# Mutating a minibinder at a nucleotidyltransferase domain

Our target is a polymerase beta nucleotidyltransferase domain-containing protein from Candidatus Pacearchaeota.

Target sequence: MSEDYLKFLILVSKDFRKKQGIVDIILYGSSVKGKINPRDVDIAILFDNFSIDKRLGILREYKEKIKKKINNPDIIQINLSEFFDSHFLARESIIVEGYSLINNKPFSETLGFFGYMLFTYTLKGLNHNDKTKFTYSLIGRGKNKGILKGLNAEPIGKGAVLIPIGNSYVFDEFLKKWNIKYKSRKVLAV

Starting binder: MSKKIIAIYLDPGSKEPLKTGEKDAKEVLERIKKYSKKFLPVLEKMIKSGSLSFISADELKKRYR

The predicted pose of the binder on its target:
Amino acid sequence: MSEDYLKFLILVSKDFRKKQGIVDIILYGSSVKGKINPRDVDIAILFDNFSIDKRLGILREYKEKIKKKINNPDIIQINLSEFFDSHFLARESIIVEGYSLINNKPFSETLGFFGYMLFTYTLKGLNHNDKTKFTYSLIGRGKNKGILKGLNAEPIGKGAVLIPIGNSYVFDEFLKKWNIKYKSRKVLAV
Amino acid sequence: MSKKIIAIYLDPGSKEPLKTGEKDAKEVLERIKKYSKKFLPVLEKMIKSGSLSFISADELKKRYR
């Protein structure tokens, strides 16, 4: 997301929250995943305990304030009681990856945590030469530092690494480029 | 050196469920109390019901050793 659009959203969100008793307004989705030109702007408005009619009314008001400057806004509402529930399908994208527009920082940091992607992978199926080349690309060789240092990774063990959530896209593409079999899951950690 | 990591899993469909101890849950709640009291009641409820999972960095490392 461009810096100008982000600054606009922060200003509107901070002013808007003063009057409505909102817990947070959170930017998520492609806008926070390092896309150069995100087409969709995904926003969640988190409420303490408001009726659906009141939440929808406030959502419409917020959408009108940003609509003329933000192309294609997609705004959802949710109460705090439902925010962490497994039936809320967007919860991981918001909680682990989201950016708090009210607090001007990653949402996970408002909870006292950092967002990570846990990658687990296997080199099974690679020949010895490819395993060596992959390992040097991963941890470095000689003067080359490797991708893990560049991404501020936390090594966990054999075939397991925590990547800060903002850098996870880079590591995902790296593993795909090397055709590595892997799994990933979003986590909060300290 | 290694950070002390307490991981919170929000994906209940995971096939890697992690058991949590009361110590880990207590540390999570103390951090949330410090940083944002508004989330404390809902998270206490979810921890009490077993809807959230926590793991220490040491236990996480054991699983992938």

Every structure and outcome here is computed rather than measured, so real binding may differ.

## Trial 1: Glu16 to Gly

We begin with the binder's Glu16 to Gly, and computed binding stays about level. This loop glutamate hydrogen-bonds to the backbone of target Arg185, while glycine makes no lasting contact. Binder Ser14 also loses its bond to that arginine, but binder Tyr9 gains one, perhaps compensating. The starting design remains the parent, our best so far.

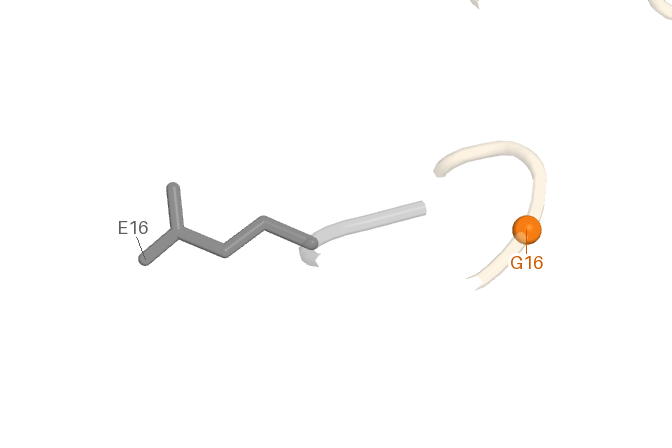
Glu16 to Gly, with the old binder overlaid on the new pose and no target residue near enough to draw; close-ups show old side chains in gray, new ones in orange and target residues in blue. Here and below, any dashes link polar atoms that lie close in one sampled model; the discussion ignores those that don't recur across predictions.

## Trial 2: Lys4 to Gln

With Lys4 to Gln, in the binder's first strand, computed binding hardly moves. Lysine only grazes target Val190, and glutamine brushes Tyr116, Glu154, Ala189 and Val190. Such light contacts apparently count for little, and we keep the parent.

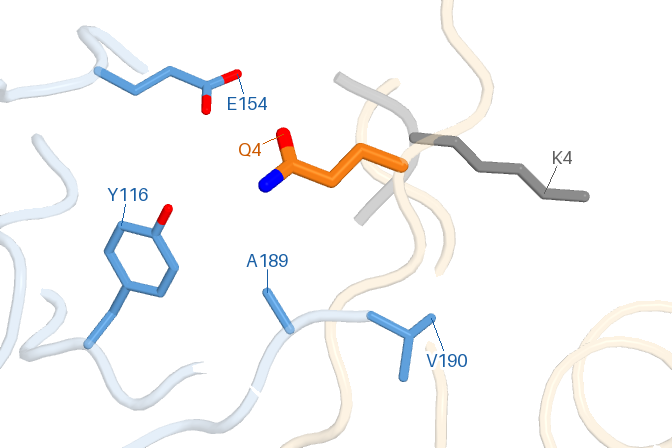
Lys4 to Gln, beside target Tyr116, Glu154, Ala189 and Val190.

## Trial 3: Tyr35 to Phe

Tyr35 to Phe, in the binder's first helix, leaves computed binding much the same. Both rings rest against target Leu111 and Gly112, which suggests that the hydroxyl is dispensable. The parent stands.

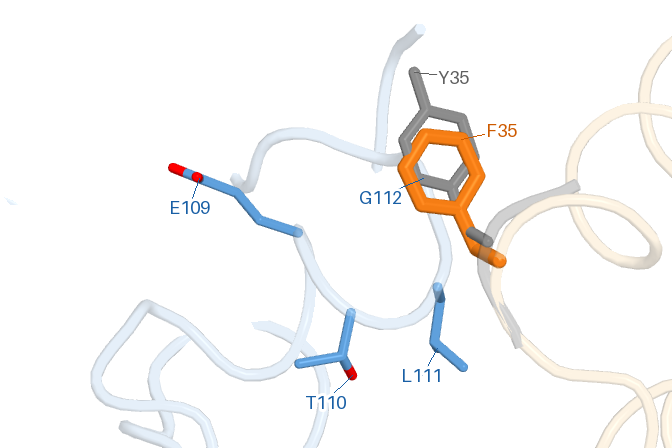
Tyr35 to Phe, with target Glu109, Thr110, Leu111 and Gly112.

## Trial 4: Tyr35 to Trp and Leu60 to Glu

Now we pair Tyr35 to Trp with Leu60 to Glu, and computed binding goes down. Tryptophan keeps the contacts with target Leu111 and Gly112. In the binder's third helix, leucine lies against target Ile156, whereas glutamate only skims it and Leu118. A charge may suit that greasy surface poorly, though the larger ring could also be responsible. Neither mutation is kept.

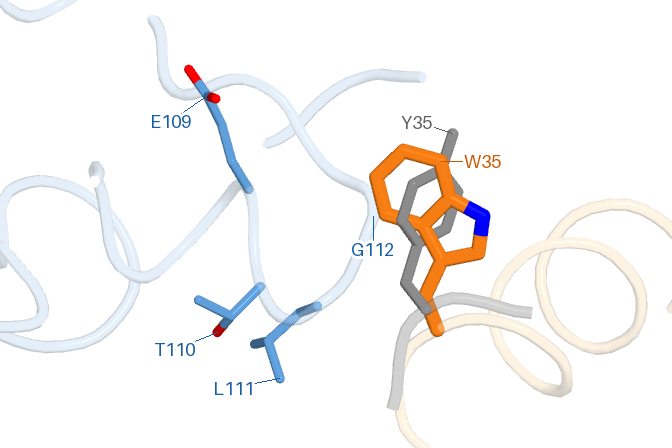
Tyr35 to Trp, with target Glu109, Thr110, Leu111 and Gly112.

## Trial 5: Tyr9 to Met

Computed binding goes up with Tyr9 to Met, in the first strand. Tyrosine leans on target Arg185 and Val187; methionine instead meets Glu92 and Ile95 on a target helix. Its flexible, nonpolar chain plausibly fits there better than a rigid ring. Binder Ile6 also picks up target Val187. This design becomes the parent.

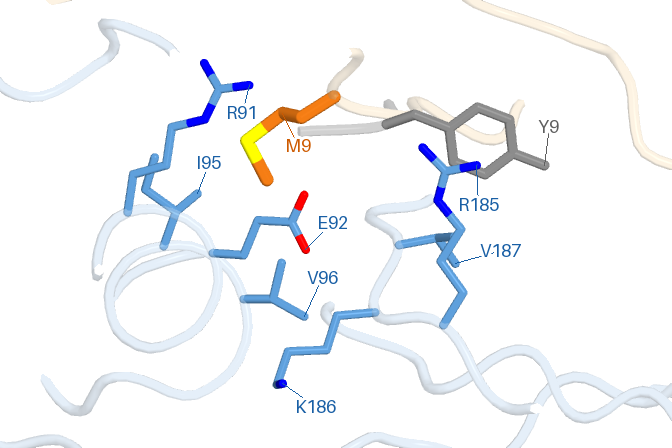
Tyr9 to Met, among target Arg91, Glu92, Ile95, Val96, Arg185, Lys186 and Val187.

## Trial 6: Tyr35 to Phe and Lys38 to Tyr

Combining Tyr35 to Phe with Lys38 to Tyr makes little difference to computed binding. Phe35 touches target Leu111 as well as Gly112. In the loop that follows, Tyr38 retains lysine's contacts with target Val23 and Leu80 but gives up its salt bridge to Asp48. Either that bridge matters little or the changes offset each other. We keep neither.

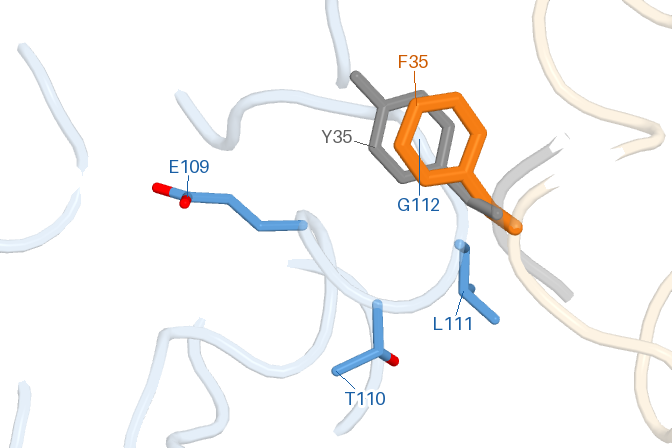
Tyr35 to Phe, near target Glu109, Thr110, Leu111 and Gly112.

## Trial 7: Ala7 to Lys and Lys61 to Glu

For Ala7 to Lys together with Lys61 to Glu, computed binding goes down. Alanine, in the first strand, sits against target Phe113 and Leu188 and shares a backbone hydrogen bond with Leu188. Lysine loses these contacts and meets Leu162 and Ala189 instead. In the third helix, Glu61 has only a faint hold on target Ile156, where lysine lay snugly. Disturbed strand pairing is a plausible cause, but we cannot separate the mutations, and both are dropped.

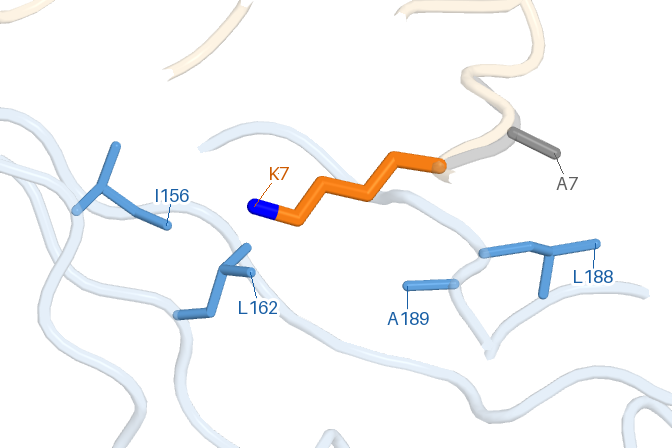
Ala7 to Lys, with the old binder overlaid on the new pose, near target Ile156, Leu162, Leu188 and Ala189.

## Trial 8: Leu43 to Phe

Leu43 to Phe, in the binder's second helix, holds computed binding roughly steady. Leucine contacts target Phe84, and phenylalanine contacts Leu111. This looks like an even trade between hydrophobic partners, and the parent stays.

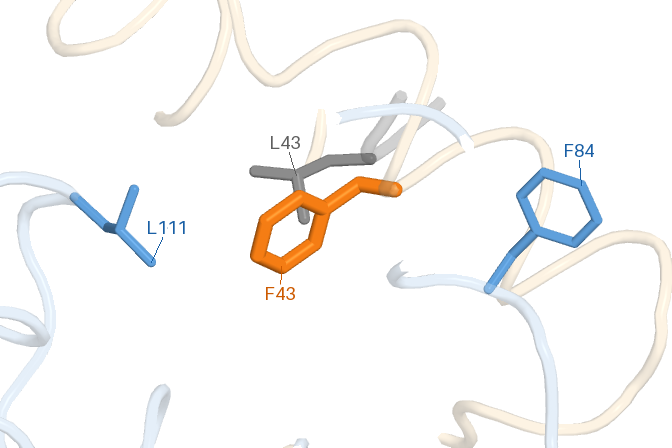
Leu43 to Phe, with target Phe84 and Leu111.

## Trial 9: Met46 to Gln

Further along that helix we try Met46 to Gln, and computed binding is essentially unchanged. Both side chains lie against target Phe84, so a polar group of similar length seems tolerated. We stay with methionine.

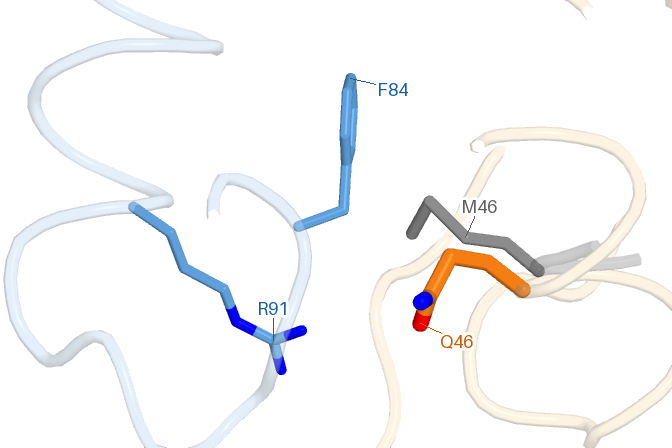
Met46 to Gln, with target Phe84 and Arg91.

## Trial 10: Leu18 to Phe and Val28 to Ala

With Leu18 to Phe and Val28 to Ala, computed binding goes up sharply. The loop leucine has no stable target contact, and phenylalanine just reaches target Arg185. In the first helix, valine contacts target Phe113 and Val190, while alanine only grazes Phe113.

These modest contacts do not explain so large a gain. The binder may settle differently, since its Tyr35 gains target Leu111 and its Phe39 gains Phe83. Neither mutation can take the credit alone, and both enter the new parent.

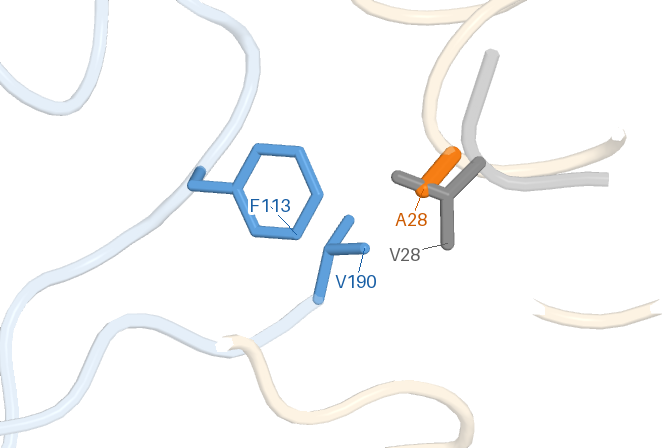
Val28 to Ala, beside target Phe113 and Val190.

## Trial 11: Ile32 to Met

Next comes Ile32 to Met, in the first helix, and computed binding goes down. Both residues touch target Phe113, so the contacts offer no explanation. Perhaps branched isoleucine fills this space more firmly. We retain it.

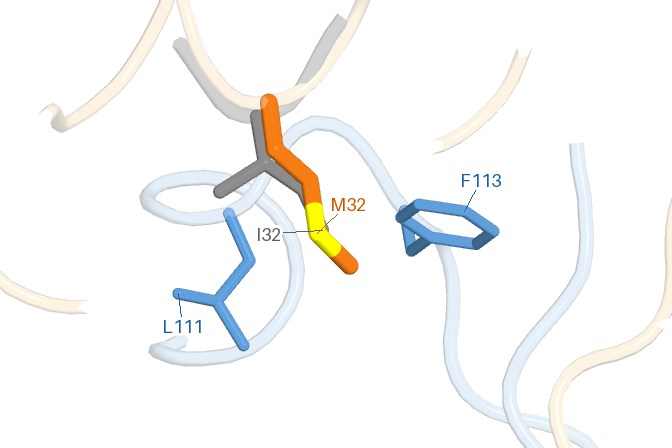
Ile32 to Met, with target Leu111 and Phe113.

## Trial 12: Ala7 to Gly and Leu10 to Asn

Under Ala7 to Gly and Leu10 to Asn, computed binding goes up. Glycine preserves the backbone hydrogen bond to target Leu188. In the adjoining loop, leucine brushes target Ser86, Arg91 and Arg185, and asparagine only Arg185.

Elsewhere, binder Ser2 and Lys3 gain a hydrogen bond and a salt bridge, respectively, to target Glu154. Binder Met9 trades target Arg91 for Val96, and binder Asp11 loses its salt bridge to Arg91. The strand may be seating more closely, though either mutation could be the cause. We carry both forward.

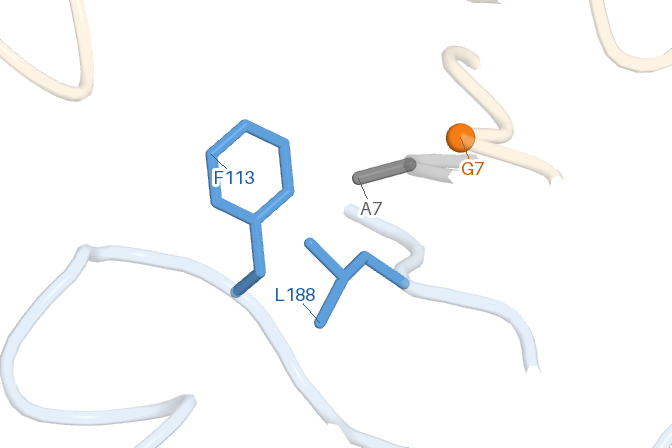
Ala7 to Gly, with target Phe113 and Leu188.

## Trial 13: Gly7 to Asn

Changing Gly7 to Asn sends computed binding down steeply. Asparagine keeps the backbone bond to target Leu188 and adds side-chain contact with it. However, binder Met9 loses both its backbone bond and its packing with target Lys186, and binder Ser2 lets go of target Glu154. We can infer that a larger, polar side chain pries the strands apart, consistent with the lysine tried earlier. Glycine stays.

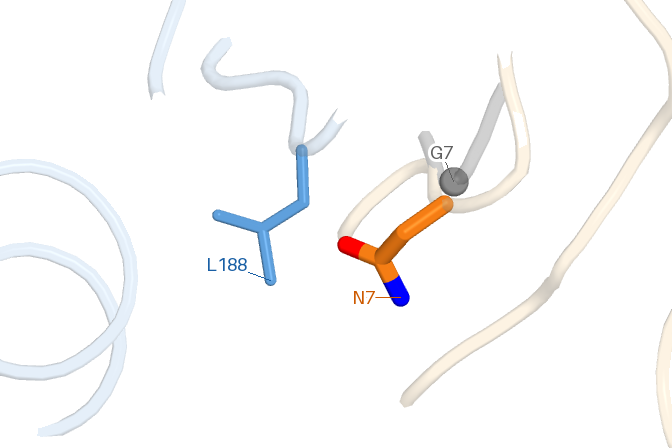
Gly7 to Asn, beside target Leu188.

## Trial 14: Ile5 to Met

Ile5 to Met, in the same strand, leaves computed binding about where it was. Both residues touch target Val190 and hydrogen-bond with it backbone to backbone. Methionine also reaches target Phe113, but binder Lys3 loses its salt bridge to target Glu154, and binder Ser51 its hydrogen bond to target Arg91. Gains and losses may cancel, and the parent is retained.

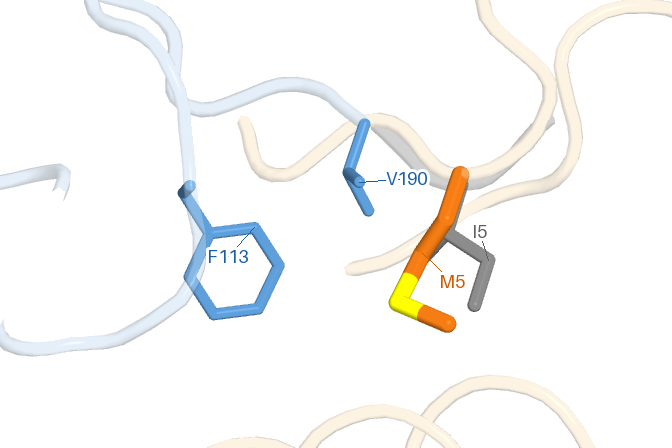
Ile5 to Met, with target Phe113 and Val190.

## Trial 15: Ser49 to Glu

When we change Ser49 to Glu, in the second helix, computed binding goes up. Serine has no persistent target contact, whereas the longer, negatively charged glutamate forms a salt bridge with target Arg91. That pairing probably helps, as may new contacts from binder Ile32, Tyr35 and Leu43 to target Leu111, Thr110 and Phe113, respectively. We keep the mutation.

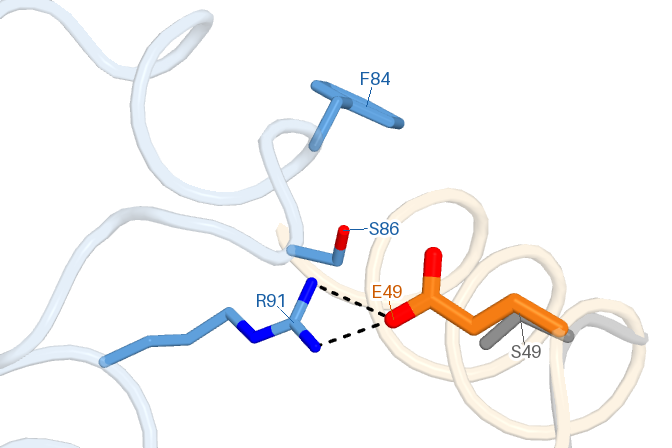
Ser49 to Glu, with target Phe84, Ser86 and Arg91.

## What this target wants

The best design overall carries Ala7 to Gly, Tyr9 to Met, Leu10 to Asn, Leu18 to Phe, Val28 to Ala and Ser49 to Glu. Its computed binding is far above that of the starting binder.

Final binder: MSKKIIGIMNDPGSKEPFKTGEKDAKEALERIKKYSKKFLPVLEKMIKEGSLSFISADELKKRYR

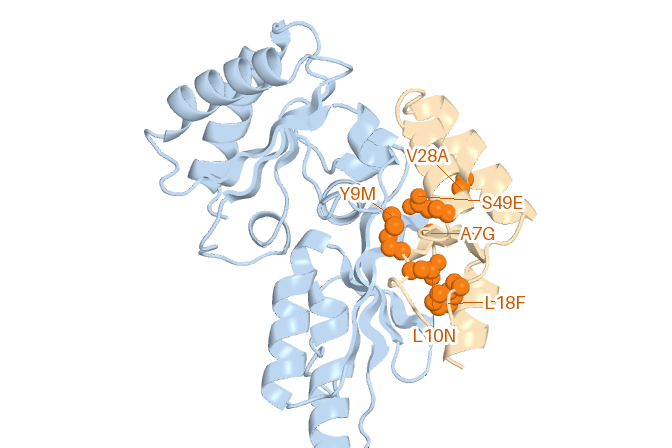
The final complex, with the target in pale blue, the binder in pale orange and side chains that differ from the start as orange spheres.

The predictions favor a binder strand that pairs, backbone to backbone, with target Lys186, Leu188 and Val190. Along that strand they prefer a tiny residue at position 7 and methionine over tyrosine at 9, reaching toward target Glu92 and Val96.

They also favor nonpolar cover for the target's hydrophobic surface. Binder Ala28, Ile32, Leu43 and Phe54 meet target Phe113, and an aromatic ring at binder position 35 lies over target Leu111 and Gly112. Binder Phe39, never varied here, nestles among target Leu46, Leu80, Phe83, Phe107 and Leu111. Around these contacts, the modelled charges are complementary: binder Glu49 with target Arg91, and binder Lys3 with target Glu154.

The predictions argue against asparagine at binder position 7 and methionine at 32. With less certainty, because these mutations came in pairs, they also discourage lysine at 7, tryptophan at 35, and glutamate at 60 or 61, where the binder covers target Ile156.